Editing a Minibinder Against a Megamonas Metallo-endopeptidase

The target was an ImmA/IrrE family metallo-endopeptidase from Megamonas, possibly a single domain of it.

Target sequence: MTDIKPISVPLSRAKIRELATIFRKVTNTEKTFYFDVLSFLELGMMTIDNQFEYIYLPKNEMKGYYGKACPEEHKIYIREDVYTGATKDIGRHRFTIMHEIAHYFLHKKENLILARLSKDEKIPKYQDVEWQANTLAAEVLAYAPLIKNCTIKEIAHKCAVSYQVARIQLKSI

Starting binder sequence: MRRRRRFRRDEDQERALRLFASNLGPEFREAFESAGADSFSELARVIPRIFTRLLRRVMGLRD

Computed backbone of the complex, before any changes:
């Protein structure tokens, strides 16, 4: 029996890094370590999509999601504790918000392909929508041109990202 | 918090466009100037189109 799963066009890390540069250019933050993801969600998104709404919901209304991008509805839903953690600069929560913003722009239904997969067949990494969203979030938050001479600790502190994200980004330079 | 948090659209949109325009990079500023976008409604039309077109080009998708 086959499974049908949505996949994206293949995007290498280099291509996703180009996408992150677009985000940094449009917000004029190419020289700023800290990307203010909350300001981008609450103010920047409505400039890019004038129908956009962000909605903060309690855990019991989120159906097990930390956040959920619904671009066809022009909405991103964020669980309240994720929002609260992001206001306190908690890296994983800031990352969750950027991850949903990435889904919003990359993974609209019109940009997805329905792949018929046989048993044991796996989605290629560069077409995996979750890998793409994680990678774009990391590339925007820990912007490669700024971090190339930084330690993992400096990246985590200056960019307000987790040590795991900082390590991944530094290795990718 | 049980209630949705959202801004009043007309005032928040104007504020967001002013903040976004003040932070635009040179490529986007040049596009706005060449388009003659000096009204609020023109900015709201031009920014989404330019941003979307750039993303799709990098992704290898059709415009």
């Amino acid at each position: 029996m086959t499974d049908i799963k949505p996949i994206s066009v293949p995007l290498s890390r280099a291509k996703i890094r180009e996408l992150a540069t677009i985000f940094r250019k449009v917000t004029n933050t190419e020289k700023t370590f800290y990307f203010d993801v909350l300001s981008f969600l609450e103010l920047g998104m409505m400039t890019i999509d004038n129908q956009f709404e962000y909605i903060y919901l309690p855990k019991n209304e989120m159906k097990g999601y930390y956040g959920k991008a619904c671009p066809e509805e022009h909405k991103i839903y964020i669980r309240e504790d994720v929002y609260t953690g992001a206001t306190k600069d908690i890296g994983r929560h800031r990352f969750t918000i950027m991850h949903e913003i990435a889904h919003y722009f990359l993974h609209k239904k019109e940009n997805l392909i329905l792949a018929r997969l046989s048993k044991d067949e796996k989605i290629p990494k560069y077409q995996d929508v979750e890998w793409q969203a994680n990678t774009l979030a990391a590339e925007v938050l820990a912007y490669a041109p700024l971090i190339k001479n930084c330690t993992i600790k400096e990246i985590a502190h200056k960019c307000a990202v987790s040590y795991q994200v900082a390590r991944i980004q530094l290795k990718s330079i | 918090m049980r209630r949705r948090r959202r801004f009043r659209r007309d005032e928040d949109q104007e504020r967001a466009l002013r903040l976004f325009a003040s932070n635009l990079g040179p490529e986007f500023r040049e596009a706005f100037e060449s388009a003659g976008a000096d009204s609020f409604s023109e900015l709201a039309r031009v920014i989404p189109r330019i941003f979307t077109r750039l993303l799709r080009r990098v992704m290898g998708l059709r415009d």

All structures and binding outcomes described here were computed rather than measured.

The first mutant carried N23->R + P48->S and was predicted to bind better than the starting design. At binder position 23, in helix 1, asparagine had rested against target N28, which arginine only grazed. In helix 3, serine kept the proline's contact with target I48 and added a hydrogen bond to its backbone. That bond may have helped, although neither edit was tested alone. Both were kept, and this mutant became the template, the best design so far and the base for further edits.

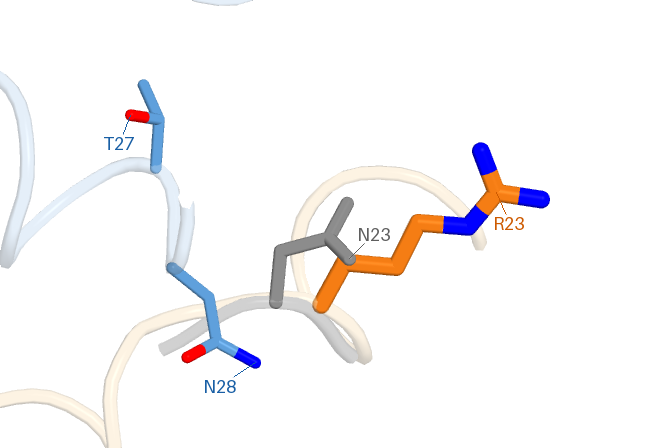
N23->R near target T27 and N28, with the old side chain gray, the new one orange and target residues blue. The close-ups each come from a single predicted structure, whose polar contacts are dashed; only those that persist from model to model count as bonds in the text.

R5->I, when compared with the template, produced about equivalent predicted binding. This arginine in the binder's N-terminal loop had only brushed target Y54, and isoleucine found no lasting partner. There was apparently little to lose here, and the template was unchanged.

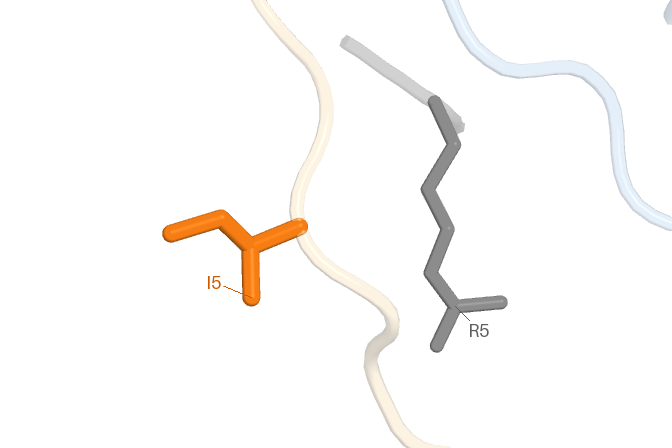
R5->I, with the old binder laid onto the new pose and no target residue close enough to draw.

Modeled binding after F28->I + F51->R was far worse than that of the template, and the mutant could not be placed on the target with confidence. Binder F28, in helix 2, had lain against target K25 and V26. Binder F51, in helix 3, had sat among target I22, F23, V26, I48 and F105. Burying a charge in such a nonpolar pocket is costly, which made the arginine a likely cause, though the isoleucine may have contributed. Both edits were discarded.

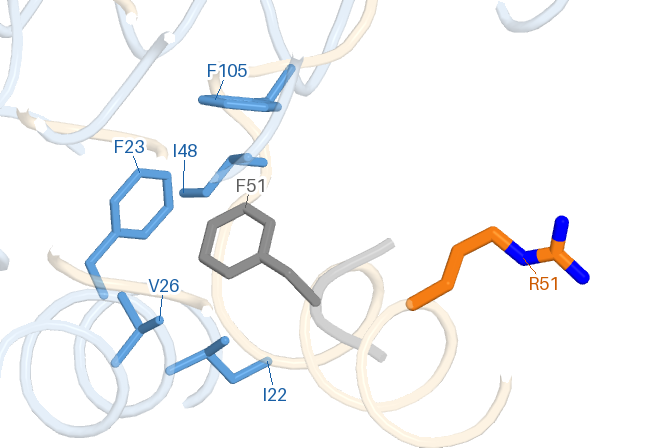
F51->R by target I22, F23, V26, I48 and F105, with the mutant laid onto the earlier design's pose.

According to the prediction, L17->A + F20->Y made the binder far better at holding the target. Both sites lay in helix 1. Leucine had made no stable contact, whereas the smaller alanine met target M46. Phenylalanine had touched target G44 and T47, while tyrosine lay against S39, F40, L43 and G44. Elsewhere, binder R9 gained hydrogen bonds to the side chain and backbone of target N50, and binder Q13 bonded to the backbone of target E42, although polar links to target K25 were lost. The pair seemed to have reseated helix 1, and this mutant became the template.

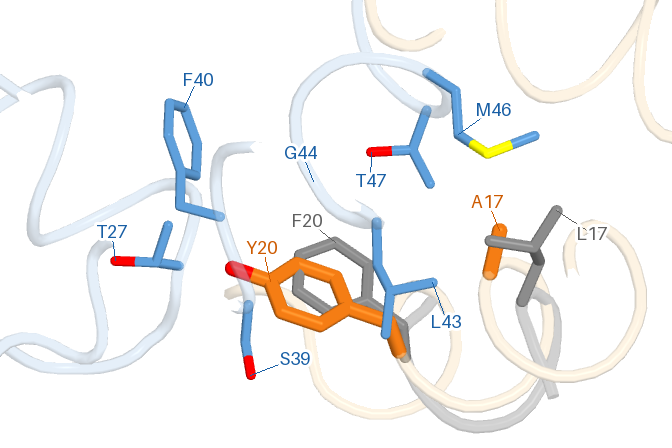
L17->A + F20->Y beside target residues including S39, F40, L43, G44 and M46.

The next edit modeled was S22->L, and it appeared to enhance binding. Neither residue at this helix 1 position touched the target consistently, so the contacts did not explain the gain. Leucine favors a helix more than serine does and may have steadied the binder itself. The edit joined the template.

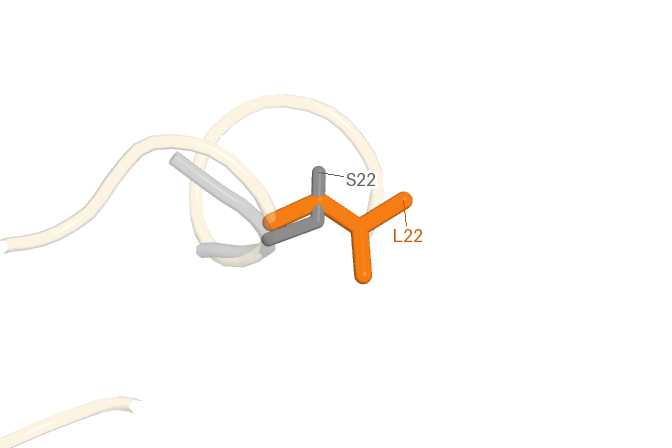
S22->L, with no target residue close enough to draw.

When A44->I + S48->L was applied to helix 3, predicted binding went down sharply. Isoleucine touched target T47 and N50, as alanine had, while leucine met target I48 but could not supply the serine's hydrogen bond. Binder R9 lost its bond to the target N50 side chain, and binder F40 came away from target M46 and T47. The larger side chains may have crowded a close fit, and neither was kept.

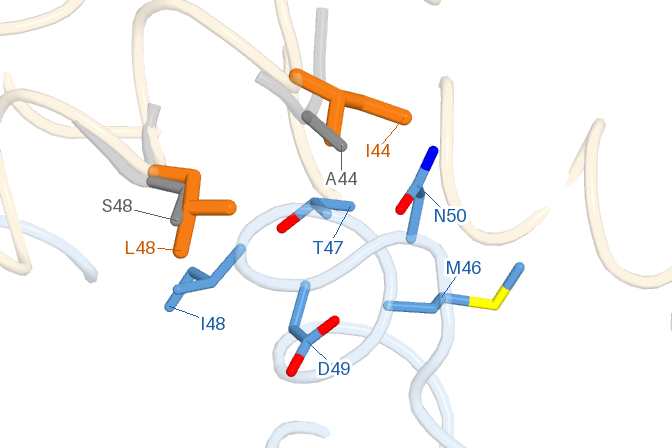
A44->I + S48->L beside target M46, T47, I48, D49 and N50.

L24->G produced much looser predicted binding than the template. The leucine, in the loop after helix 1, had leaned on target V26, whereas glycine made only glancing contact there. The hydrogen bonds from binder R9 and Q13 to target N50 and E42 also disappeared. Removing a nonpolar anchor and making the loop more flexible probably let helix 1 shift. The template kept its leucine.

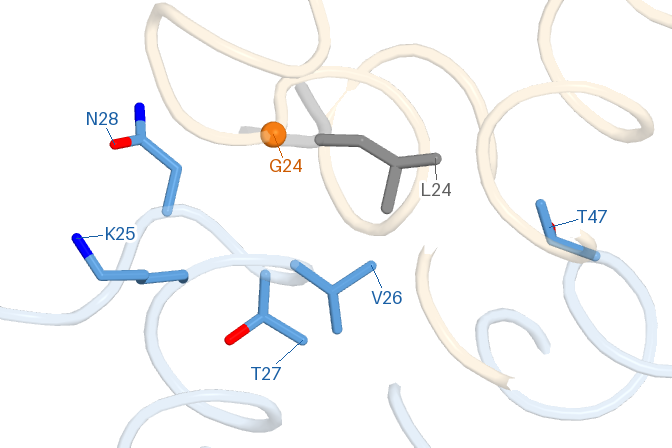
L24->G near target K25, V26, T27, N28 and T47.

Computed binding after R4->E + L54->Q was on par with that of the template. In the binder's N-terminal loop, arginine had skimmed target I55 and Y56, and glutamate touched L57 instead. In helix 3, glutamine preserved the leucine's contact with target I22. Unless their effects canceled, both sites tolerated a marked change in chemistry. The template stayed as it was.

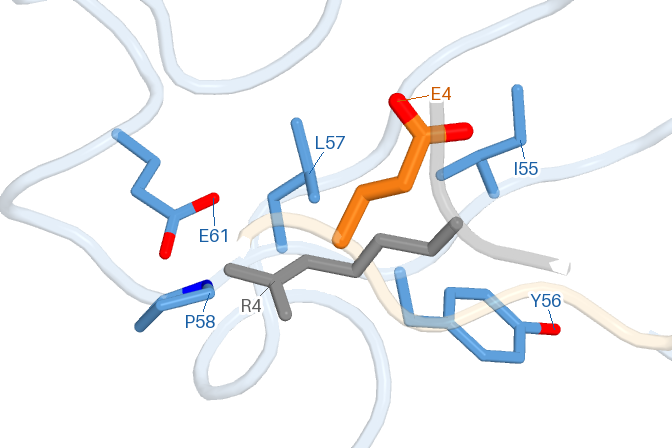
R4->E near target I55, Y56, L57, P58 and E61.

In the model, F40->Y made the binder far worse at holding the target. At this helix 3 site, phenylalanine had lain against target M46 and T47. Tyrosine formed hydrogen bonds to both backbones and to the T47 side chain, but the contacts of binder A16 with target L43 and binder I47 with target I48 were lost. Accommodating the hydroxyl may have displaced nearby packing, a reminder that new hydrogen bonds need not bring a net gain. The edit was dropped.

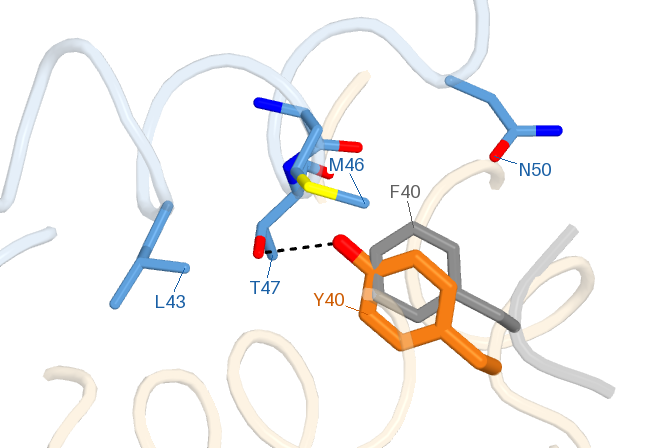
F40->Y beside target L43, M46, T47 and N50.

A44->Q was modeled next, and it appeared to impair binding. Glutamine retained the alanine's contacts with target T47 and N50 and added a hydrogen bond to the backbone of target M46. As in the mutant with isoleucine here, however, binder R9 lost the target N50 side chain and binder F40 lost target T47. This suggested that position 44 had little spare room, and alanine remained in the template.

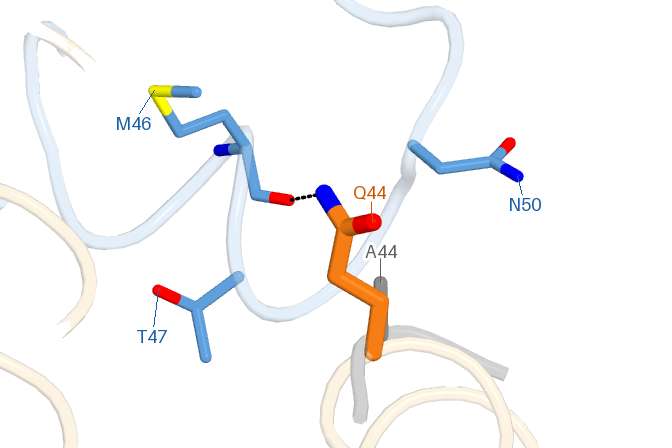
A44->Q beside target M46, T47 and N50.

With S41->L + I47->L applied to helix 3, predicted binding fell steeply. Leucine at 41 pressed against target N50, which serine had hardly reached, and the bond from binder R9 to that side chain was lost. Leucine at 47 touched target T47 and I48, as isoleucine had. Crowding around target N50 was a plausible cause, but the altered shape at binder position 47 could not be excluded. Neither edit was retained.

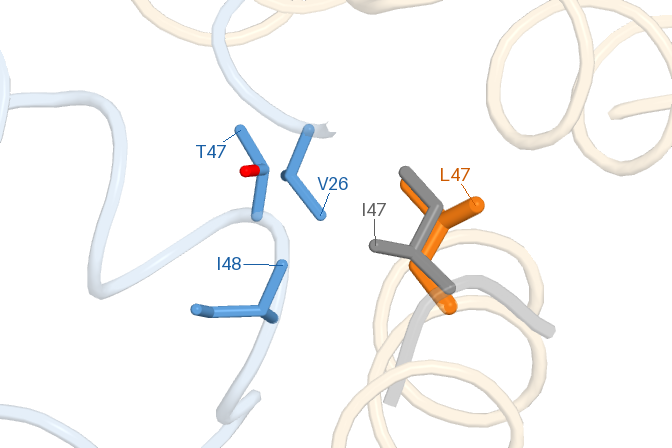
I47->L beside target V26, T47 and I48.

A44->I + L54->I, set against the template, gave much looser predicted binding. Both isoleucines kept the old partners, target T47 and N50 for position 44 and target I22 for position 54. Once again binder R9 lost the target N50 side chain, and binder F40 left target M46 and T47. These recurring losses pointed to bulk at position 44, although the edit at 54 may have shared the cost. The template was unchanged.

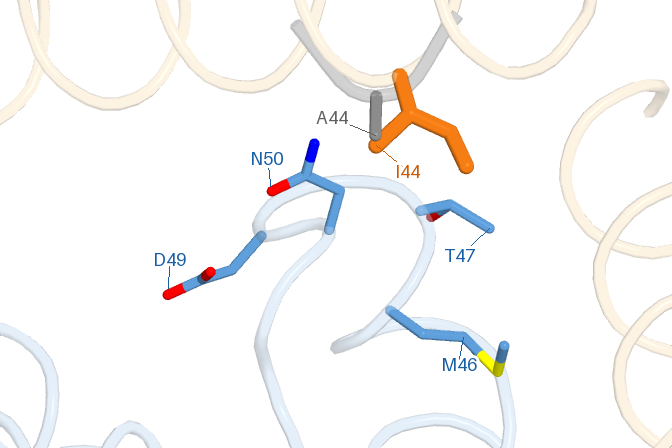
A44->I beside target M46, T47, D49 and N50.

Predicted binding after Y20->R + L24->Y was far worse than that of the template, and no reliable bound arrangement emerged. Binder Y20 had covered target S39, L43 and G44, and binder L24 had rested on target V26. A flexible, charged chain may have suited the first surface poorly, or a large ring the second, but the effects could not be separated. Both edits were set aside.

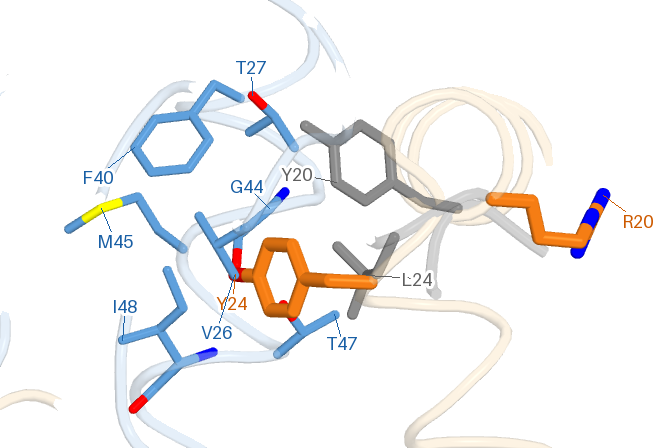
Y20->R + L24->Y near target V26, T27, F40, G44 and T47, with the mutant laid onto the earlier design's pose.

By the prediction, F28->L left the binder far worse at holding the target. Leucine in helix 2 still reached target V26, but binder L24 no longer did. The phenylalanine ring may have braced the neighboring loop in a way that a smaller aliphatic side chain could not, which would also fit the earlier mutant with isoleucine here. The template kept F28.

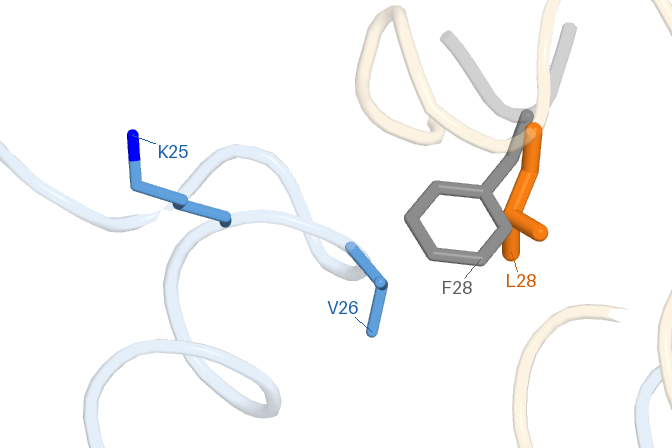
F28->L beside target K25 and V26.

The edit R6->H appeared in the model to leave binding essentially unaffected. Arginine had had no regular partner, and histidine touched target I55. As with the earlier edits in the binder's N-terminal loop, a changed contact seemed to count for little. It was not carried forward.

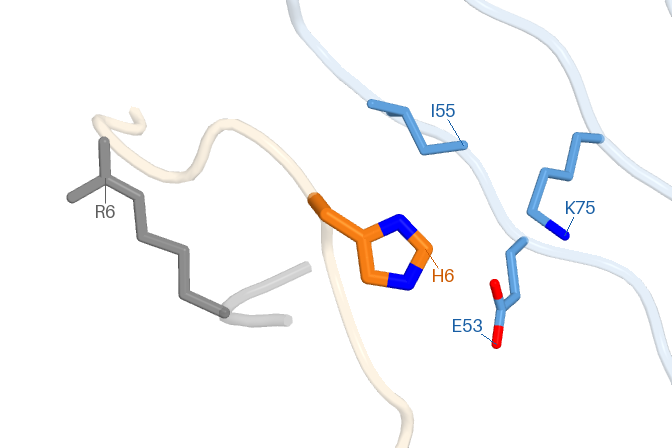
R6->H near target E53, I55 and K75, with the old binder laid onto the new pose.

When F40->M was applied, predicted binding stayed about flat. Methionine lay against target M46 and T47, just as phenylalanine had. Taken with the tyrosine result, this suggested that the site needed a nonpolar side chain but not necessarily a ring. The template was left unchanged.

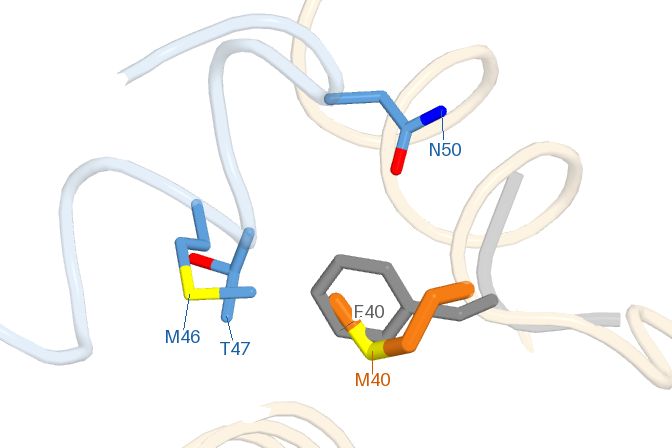
F40->M beside target M46, T47 and N50.

The best design overall therefore carried L17->A + F20->Y + S22->L + N23->R + P48->S. It was predicted to bind far better than the starting design, with a confidently modeled interface.

Final binder sequence: MRRRRRFRRDEDQERAARLYALRLGPEFREAFESAGADSFSELARVISRIFTRLLRRVMGLRD

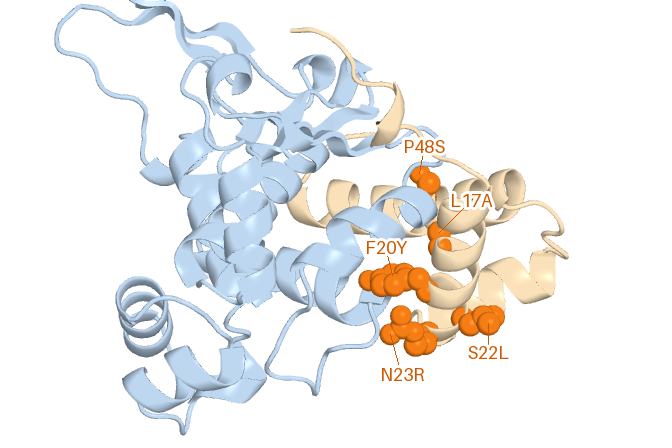
The whole final complex, with the target pale blue, the binder pale orange and the side chains that differ from the start as orange spheres.

For this target, the predictions favored a largely nonpolar interface built on helix 3. Binder F51 filled the pocket of target I22, F23, V26, I48 and F105, while binder L55, V58 and M59, which were never edited, extended the packing toward target L19 and L106. Target V26 was best served by leucine at binder position 24 and phenylalanine at 28. Along target residues 39 to 50, the favored binder had alanine at 17 together with tyrosine at 20, phenylalanine or methionine at 40, alanine at 44, isoleucine at 47 and serine at 48, with R9 free to bond to target N50. Leucine was preferred at binder position 22 despite lying off the interface, and positions 4 to 6 seemed to matter little.

The predictions disfavored bulk at binder position 44, tyrosine at 40, glycine at 24 and a smaller aliphatic residue at 28. Less certainly, because these edits came only in pairs, they also weighed against arginine at 20 or 51 and leucine at 41 or 48.